Substitutions in a minibinder against a NifB/NifX family protein

The target is a NifB/NifX family molybdenum-iron cluster-binding protein from Methanogenium, possibly one domain of it.

Target sequence: MKVCITSKGDSPESAAENRFGRTPYFVVYNDETGEVIETINNASANDASGVGPKVVQMLVSKGVNVVVTGQVGGNANKGLEVAGIPTYAFGEAKTVADAYTAYKAGTLKRIV

Starting binder sequence: SDMRELKRLFKRMLSIIKQHAEAEGDGKRQNELAKQFIKTIKKARAIMIKYGLDMSDLIRTALEFIPLLAATPDQ

Folding the sequences together gives this model.
Amino acid sequence: MKVCITSKGDSPESAAENRFGRTPYFVVYNDETGEVIETINNASANDASGVGPKVVQMLVSKGVNVVVTGQVGGNANKGLEVAGIPTYAFGEAKTVADAYTAYKAGTLKRIV
Amino acid sequence: SDMRELKRLFKRMLSIIKQHAEAEGDGKRQNELAKQFIKTIKKARAIMIKYGLDMSDLIRTALEFIPLLAATPDQ
């Protein structure tokens, strides 16, 4: 199972990014091992429009099962709902690694 | 049966896409149709998950239409 976390940088020590569609990076964990298996530079971050659904398409193609982020826009919300990707808000977590730890602990609020 | 319902939901999704295109210039109607589309695909997805059916093409197609279906009235 793959857990994707929005990130300001390309490592688990990076700050978590509040924005979903315009996040600079995605950090992807293998949830069975707790290890990062991929970091993705978001090609859509600077697109004029349609960013949310484009990002969801990419995450579906990568086999992402869960998203952890700060917030989601309306079209991203619709995309995540359609794709059936449960999405959680990282709350007080400051880094990607902290957000992943909180997700595993089951303490995060589900927002999609 | 669930498979009969799934067939009905697919037909409903195609009908909504057609009606949305026909409602060009009626943003209130298009927004209502977009909401119905999202509800319809979520029901279809739930059935498809229950039976382990491959949803790849359905999801890809739906994601292509979300920006168009979410096109709002002039505001």
């Amino acid at each position: 199972m793959k857990v994707c976390i929005t990130s300001k940088g390309d490592s688990p020590e990076s700050a978590a990014e509040n924005r979903f569609g315009r996040t600079p990076y995605f950090v992807v964990y293998n949830d069975e091992t707790g290890e990062v298996i991929e970091t993705i530079n978001n090609a859509s971050a600077n697109d004029a429009s349609g960013v949310g659904p484009k990002v969801v398409q990419m995450l579906v193609s990568k086999g992402v099962n869960v998203v952890v982020t700060g917030q989601v826009g309306g079209n991203a919300n619709k995309g995540l709902e359609v794709a059936g990707i449960p999405t959680y808000a990282f709350g007080e977590a400051k880094t990607v690694a902290d957000a992943y730890t909180a997700y595993k602990a089951g303490t995060l609020k589900r927002i999609v | 049966s669930d498979m009969r319902e799934l067939k009905r939901l697919f037909k409903r999704m195609l009908s909504i896409i057609k009606q949305h295109a026909e409602a060009e210039g009626d943003g209130k109607r298009q927004n209502e149709l977009a909401k119905q589309f999202i509800k319809t695909i979520k029901k279809a997805r739930a059935i498809m998950i229950k039976y382990g059916l491959d949803m790849s093409d359905l999801i890809r197609t739906a994601l292509e239409f979300i920006p168009l279906l979410a096109a709002t009235p002039d505001q």

All structures and effects on binding here are computed predictions, not measurements.

Is L14N likely to gain or lose affinity? Binder L14, in helix 1, has no steady contact with the target. Likely neither: predicted affinity holds, and the starting design remains the incumbent. The variant's placement is uncertain, however, so this says little about what asparagine does there.

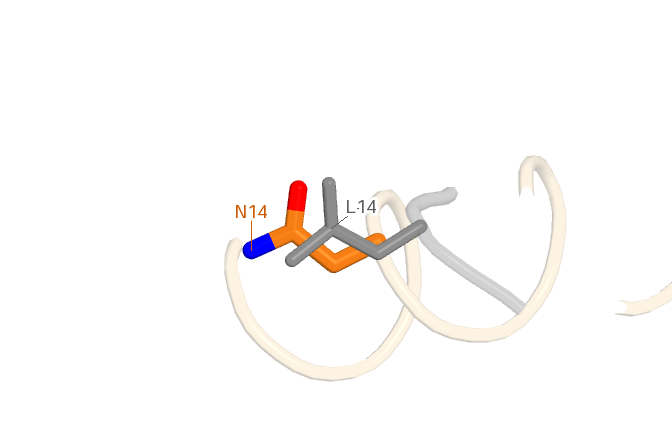
L14N, with no target residue near enough to draw; close-ups show old side chains in gray, new ones in orange and target residues in blue. Each close-up shows one of several predicted models, with close polar atoms joined by dashes; only those that persist from model to model count as bonds in the text.

What happens to binding with K7A + D57A + P67R + A70D? Binder K7 and D57 make no steady contact, while in helix 3, P67 rests on target P53 and A70 grazes target N75 and K78. Predicted binding increases, and all four substitutions enter the incumbent. R67 reaches target P53 and K54, and D70 hydrogen-bonds to target N75 and the G50 backbone. Binder I38 and A62 also gain contact with target E81 and V82, respectively. The broader interface may explain the gain, but no single substitution can be credited.

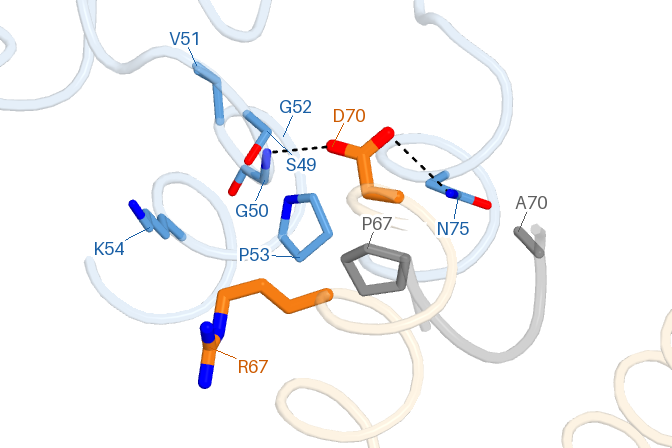
A70D and P67R near target G50, P53, K54 and N75, with the old binder laid onto the new pose.

How would you describe the impact of L63E + I66H? In helix 3, L63 lies against target V56, Q57 and G79, and I66 against target P53, N75, K78 and V82. Strongly negative, most likely, and the incumbent stays. The variant finds no reliable placement. Putting polar groups on this largely hydrophobic patch probably costs their bound water without offering good partners in return.

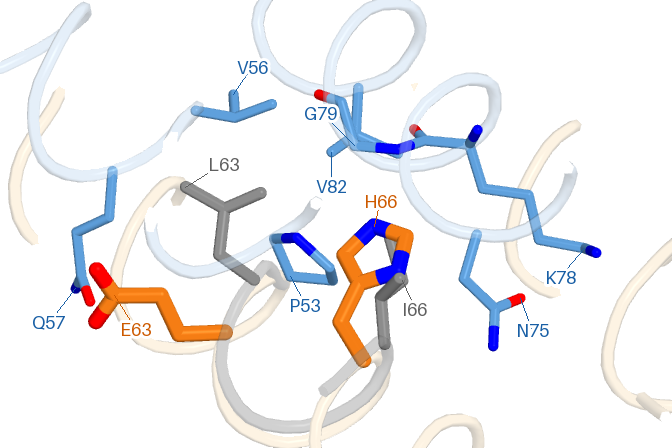
I66H and L63E near target P53, V56, Q57 and V82, with the variant laid onto the earlier pose.

Is R45K a good idea or a bad one? R45, in helix 2, hydrogen-bonds to the backbone of target E81 and V82. A bad idea by prediction: binding drops, and it is not kept. Lysine retains both bonds, but binder I38, I59 and A62 lose their contacts with target E81, V60 and V82, respectively. Arginine's broader, longer side chain may cap the end of this target helix in a geometry that better suits the surrounding packing.

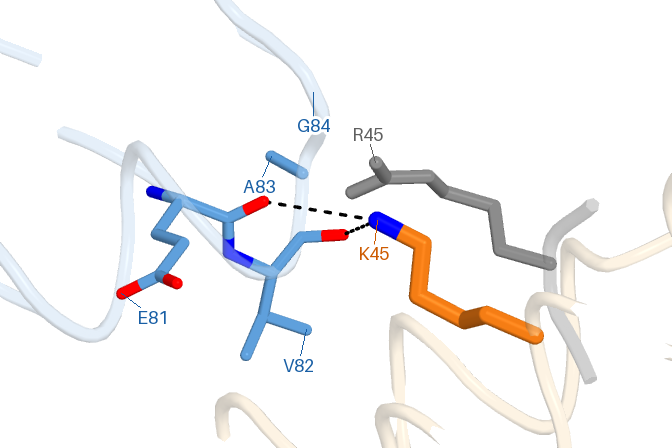
R45K beside target E81, V82, A83 and G84.

Could you say whether I38L + I59M + I66V + L69Y is favourable? Binder I38 touches target K78, E81 and V82; I59 touches target V60 and A83; I66 sits on the patch from target P53 to V82; and L69 skims target N75 and K78. No, it is predicted to be very unfavourable, and the incumbent stands. No dependable pose emerges. The replacements are all largely hydrophobic, which suggests that shape matters too, though the blame cannot be divided.

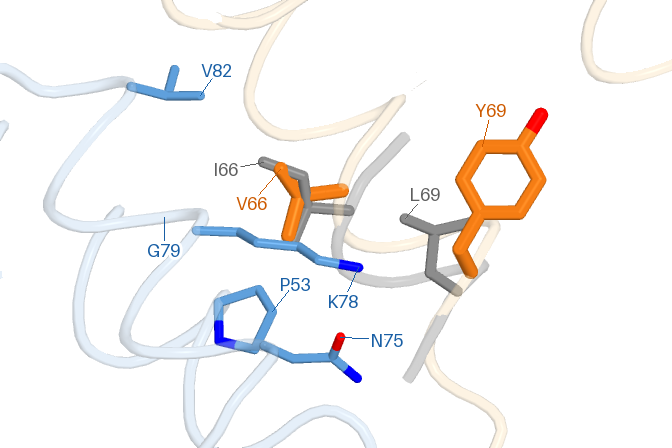
I66V and L69Y near target P53, N75, K78, G79 and V82.

Is I59E + A71K likely to gain or lose affinity? In helix 3, I59 contacts target V60 and A83, and A71 only brushes target S49. It is likely to gain a great deal, and becomes the incumbent. E59 keeps contact with target V60, while K71 has no steady partner. The pose shifts: binder N31 and A34 now meet target K78, and F37 meets target V82. Binder K42 and R45 lose contacts with target E81, and A62 with target V82. The reseating may be the benefit, but neither new side chain's contacts explain it.

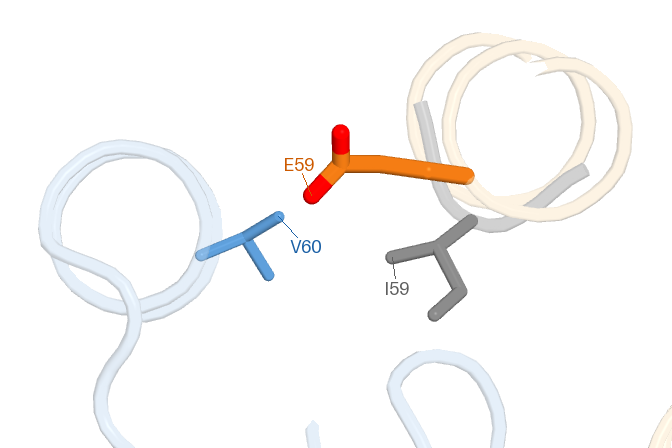
I59E beside target V60, with the old binder laid onto the new pose.

What does N31D + I41L do to binding? In helix 2, N31 hydrogen-bonds to target K78 and I41 nestles against target V82. Predicted binding decreases sharply, so the pair is dropped. D31 forms a salt bridge with target K78, but L41 hardly reaches target V82, and binder E59 leaves target V60. An exposed salt bridge may be poor compensation for looser hydrophobic packing, although the two effects are not separated.

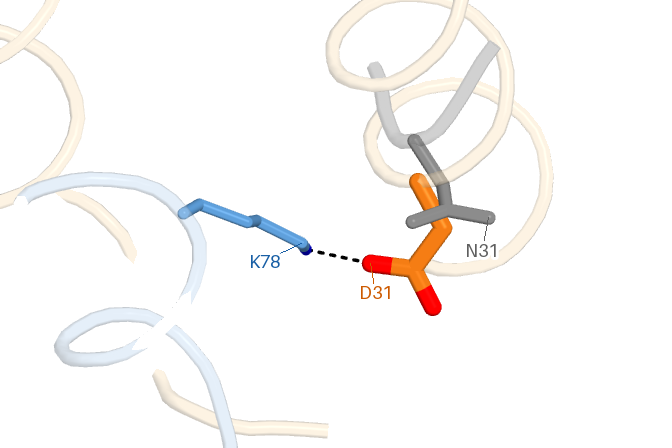
N31D beside target K78.

What is the impact of A7K? Binder A7, in helix 1, has no lasting contact with the target. Negligible, most likely, and the incumbent keeps its alanine. The restored lysine makes no steady contact either, suggesting that K7A contributed little to the earlier gain.

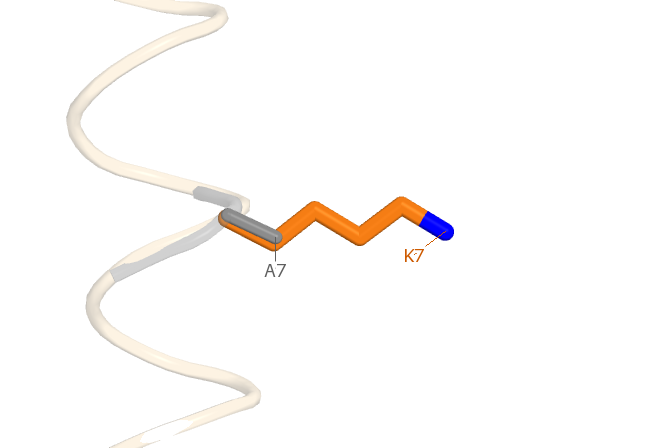
A7K, with no target residue near enough to draw.

Is I66L + L69F a good idea or a bad one? Binder I66 now touches target P53, V56, Q57 and V82. L69 lies against target P53, N75 and K78, with a backbone hydrogen bond to that N75. A bad idea: predicted binding drops steeply, and the incumbent is unchanged. The variant cannot be placed with confidence. Moving the branch point at 66 or adding a rigid ring at 69 probably spoils a close fit.

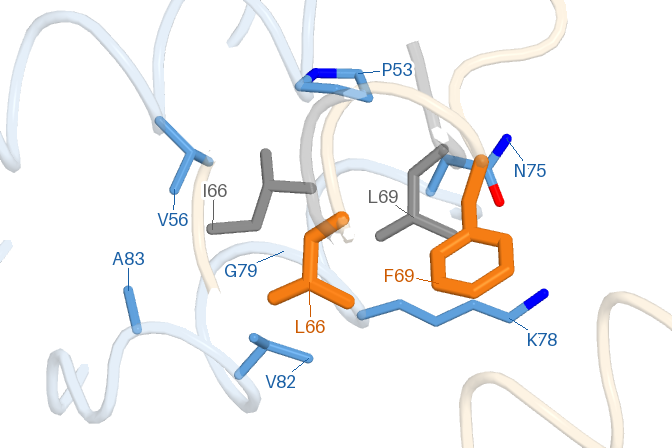
I66L and L69F near target P53, V56, N75, K78 and V82, with the variant laid onto the earlier pose.

Would I41W + R45H be favourable? Binder I41 contacts target V82, and R45 hydrogen-bonds to that residue's backbone. No, the prediction is strongly unfavourable, and neither is kept. W41 touches target V82 and bonds to its backbone, but H45 has no steady contact. Binder E59 loses target V60 and F65 loses target V82, although A62 and I66 gain contacts. Histidine may be too short to cap the helix, and tryptophan's bulk may displace its neighbours.

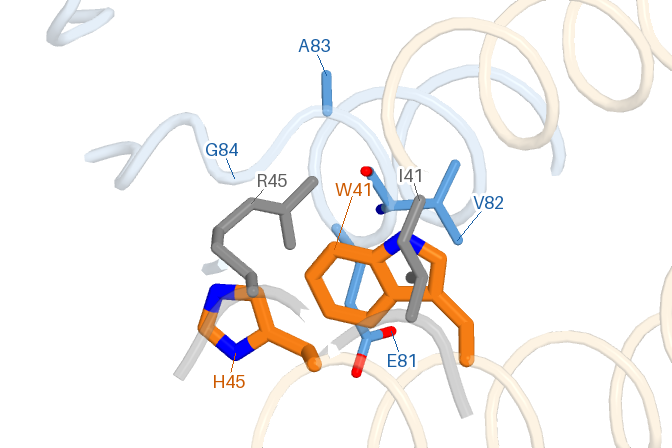
I41W and R45H near target E81, V82, A83 and G84.

Is E59Y + P73H likely to gain or lose affinity? Binder E59 rests on target V60, and P73, in the terminal loop, grazes target N75. It is likely to lose heavily, leaving the incumbent in place. Y59 has no steady contact, and H73 meets target S49. Binder D74 loses its hold on target N75, while T72 trades its backbone bond to that residue for another hydrogen bond. Proline's rigidity may help arrange this loop, but losing target V60 could also matter.

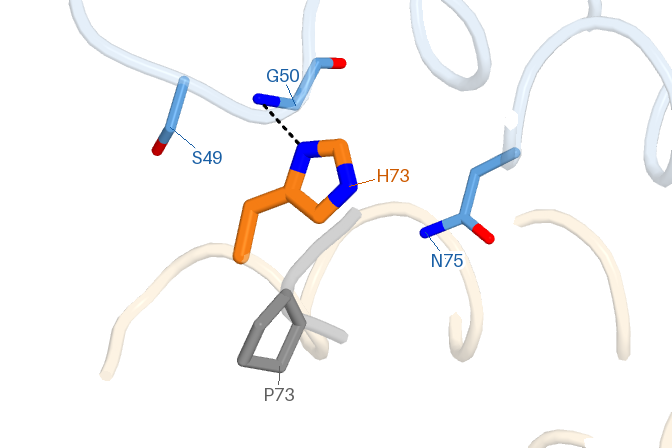
P73H near target S49, G50 and N75.

What happens to binding with N31S + R45E? Binder N31 hydrogen-bonds to target K78, and R45 to the target V82 backbone. Predicted binding decreases greatly, and the variant is set aside. S31 only skims target K78, and E45 makes no steady contact. Glutamate cannot donate a hydrogen bond to a backbone carbonyl, and its charge is ill suited to a helix's C-terminal end near target E81.

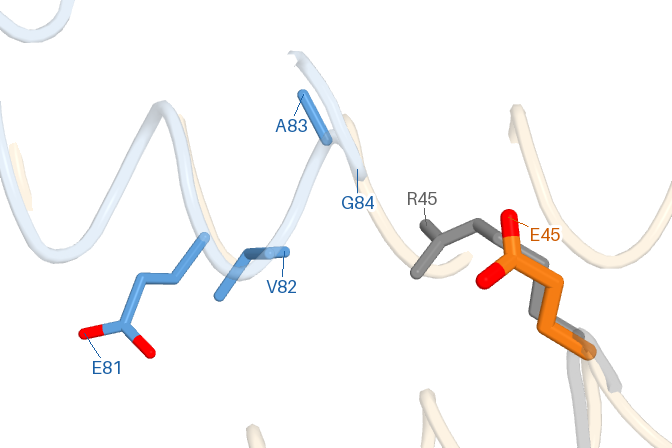
R45E near target E81, V82, A83 and G84.

How would you describe the impact of N31A alone? It replaces the binder side chain that hydrogen-bonds to target K78. Negligible, most likely, so the incumbent retains N31. Alanine makes only glancing contact with that lysine, so the bond appears dispensable. This points toward I41L and R45E as the likelier causes of the losses in the pairs that changed N31, without proving it.

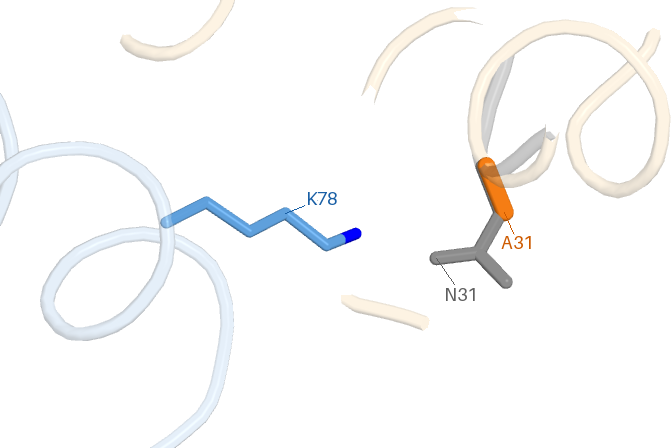
N31A beside target K78.

Is L69R a good idea or a bad one? Binder L69 fits against target P53, N75 and K78. A bad idea, with a large predicted drop, and leucine stays. R69 still touches target P53 and hydrogen-bonds to target N75, but brings a positive charge close to target K78. Binder N31 loses its bond to that lysine, and contacts around D70 and the loop rearrange. Repulsion and lost hydrophobic packing probably both contribute.

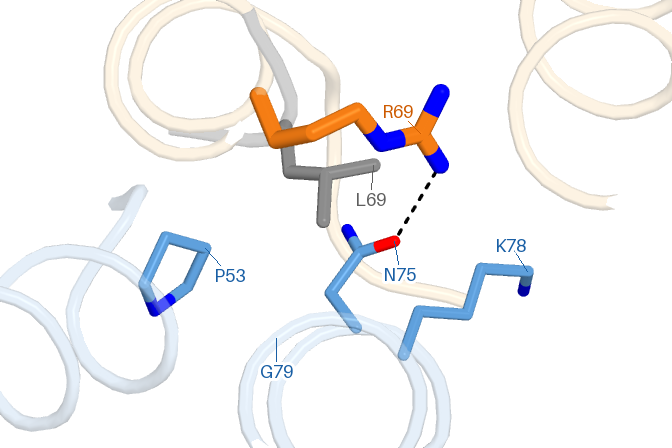
L69R near target P53, N75, K78 and G79.

Could you say whether D70A is favourable? In the present pose, binder D70 lies against target K54, without its earlier hydrogen bonds. Yes, it is predicted to be favourable, and it joins the incumbent. A70 lightly touches target G50, P53, K54 and Q57, while binder A62 gains target V82 and I66 gains target A83. Removing a carboxylate with no steady bonding partner may let helix 3 settle more snugly.

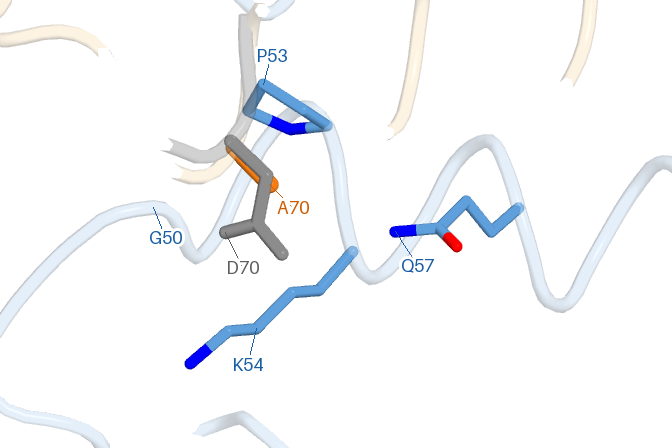
D70A near target G50, P53, K54 and Q57.

Is F37Y + A70S likely to gain or lose affinity? Binder F37 contacts target V82, and A70 brushes target G50, P53, K54 and Q57. Likely neither; affinity probably holds, and the incumbent is retained. Y37 keeps target V82, which binder I38 now also touches, and S70 rests on target P53. Both positions seem to tolerate an added hydroxyl.

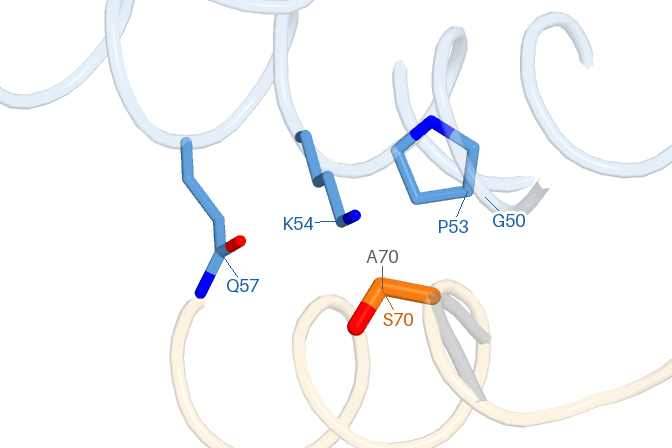
A70S near target G50, P53, K54 and Q57.

The best design overall carries K7A + D57A + I59E + P67R + A71K, with position 70 back at alanine. It is predicted to bind far better than the start, with a confidently modelled interface.

Final binder sequence: SDMRELARLFKRMLSIIKQHAEAEGDGKRQNELAKQFIKTIKKARAIMIKYGLDMSALERTALEFIRLLAKTPDQ

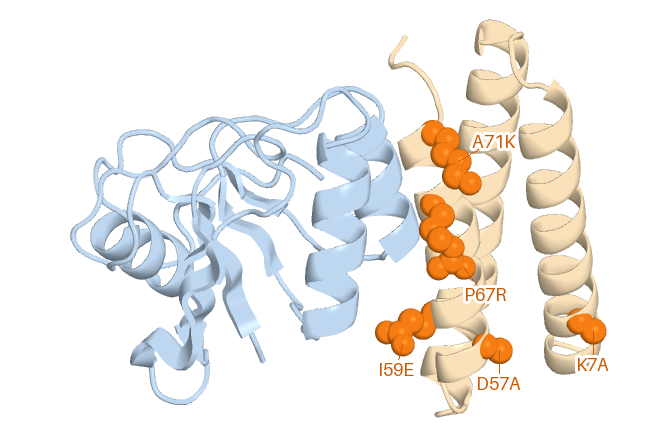
The final complex, with the target in pale blue, the binder in pale orange and side chains that differ from the start as orange spheres.

What does this target want from a binder? The predictions favor a closely fitted hydrophobic face. Binder F37, I41, A62, F65 and I66 surround target V82, while L63, I66 and L69 cover target P53, V56, Q57 and V60 between them. Isoleucine at 41 and 66 and leucine at 63 and 69 are the safest choices, since every variant replacing them fared much worse, though only position 69 was tested alone.

Around that face, the predictions favor arginine at 45 for the target V82 backbone, glutamate at 59 beside target V60 (introduced together with K71), a small neutral residue at 70, and an intact loop holding target N75. Binder K42 adds a salt bridge to target E81, while positions 7 and 31 have some latitude. They argue against polar or bulkier groups in the hydrophobic core, an acid at 45, and a positive charge at 69 beside target K78.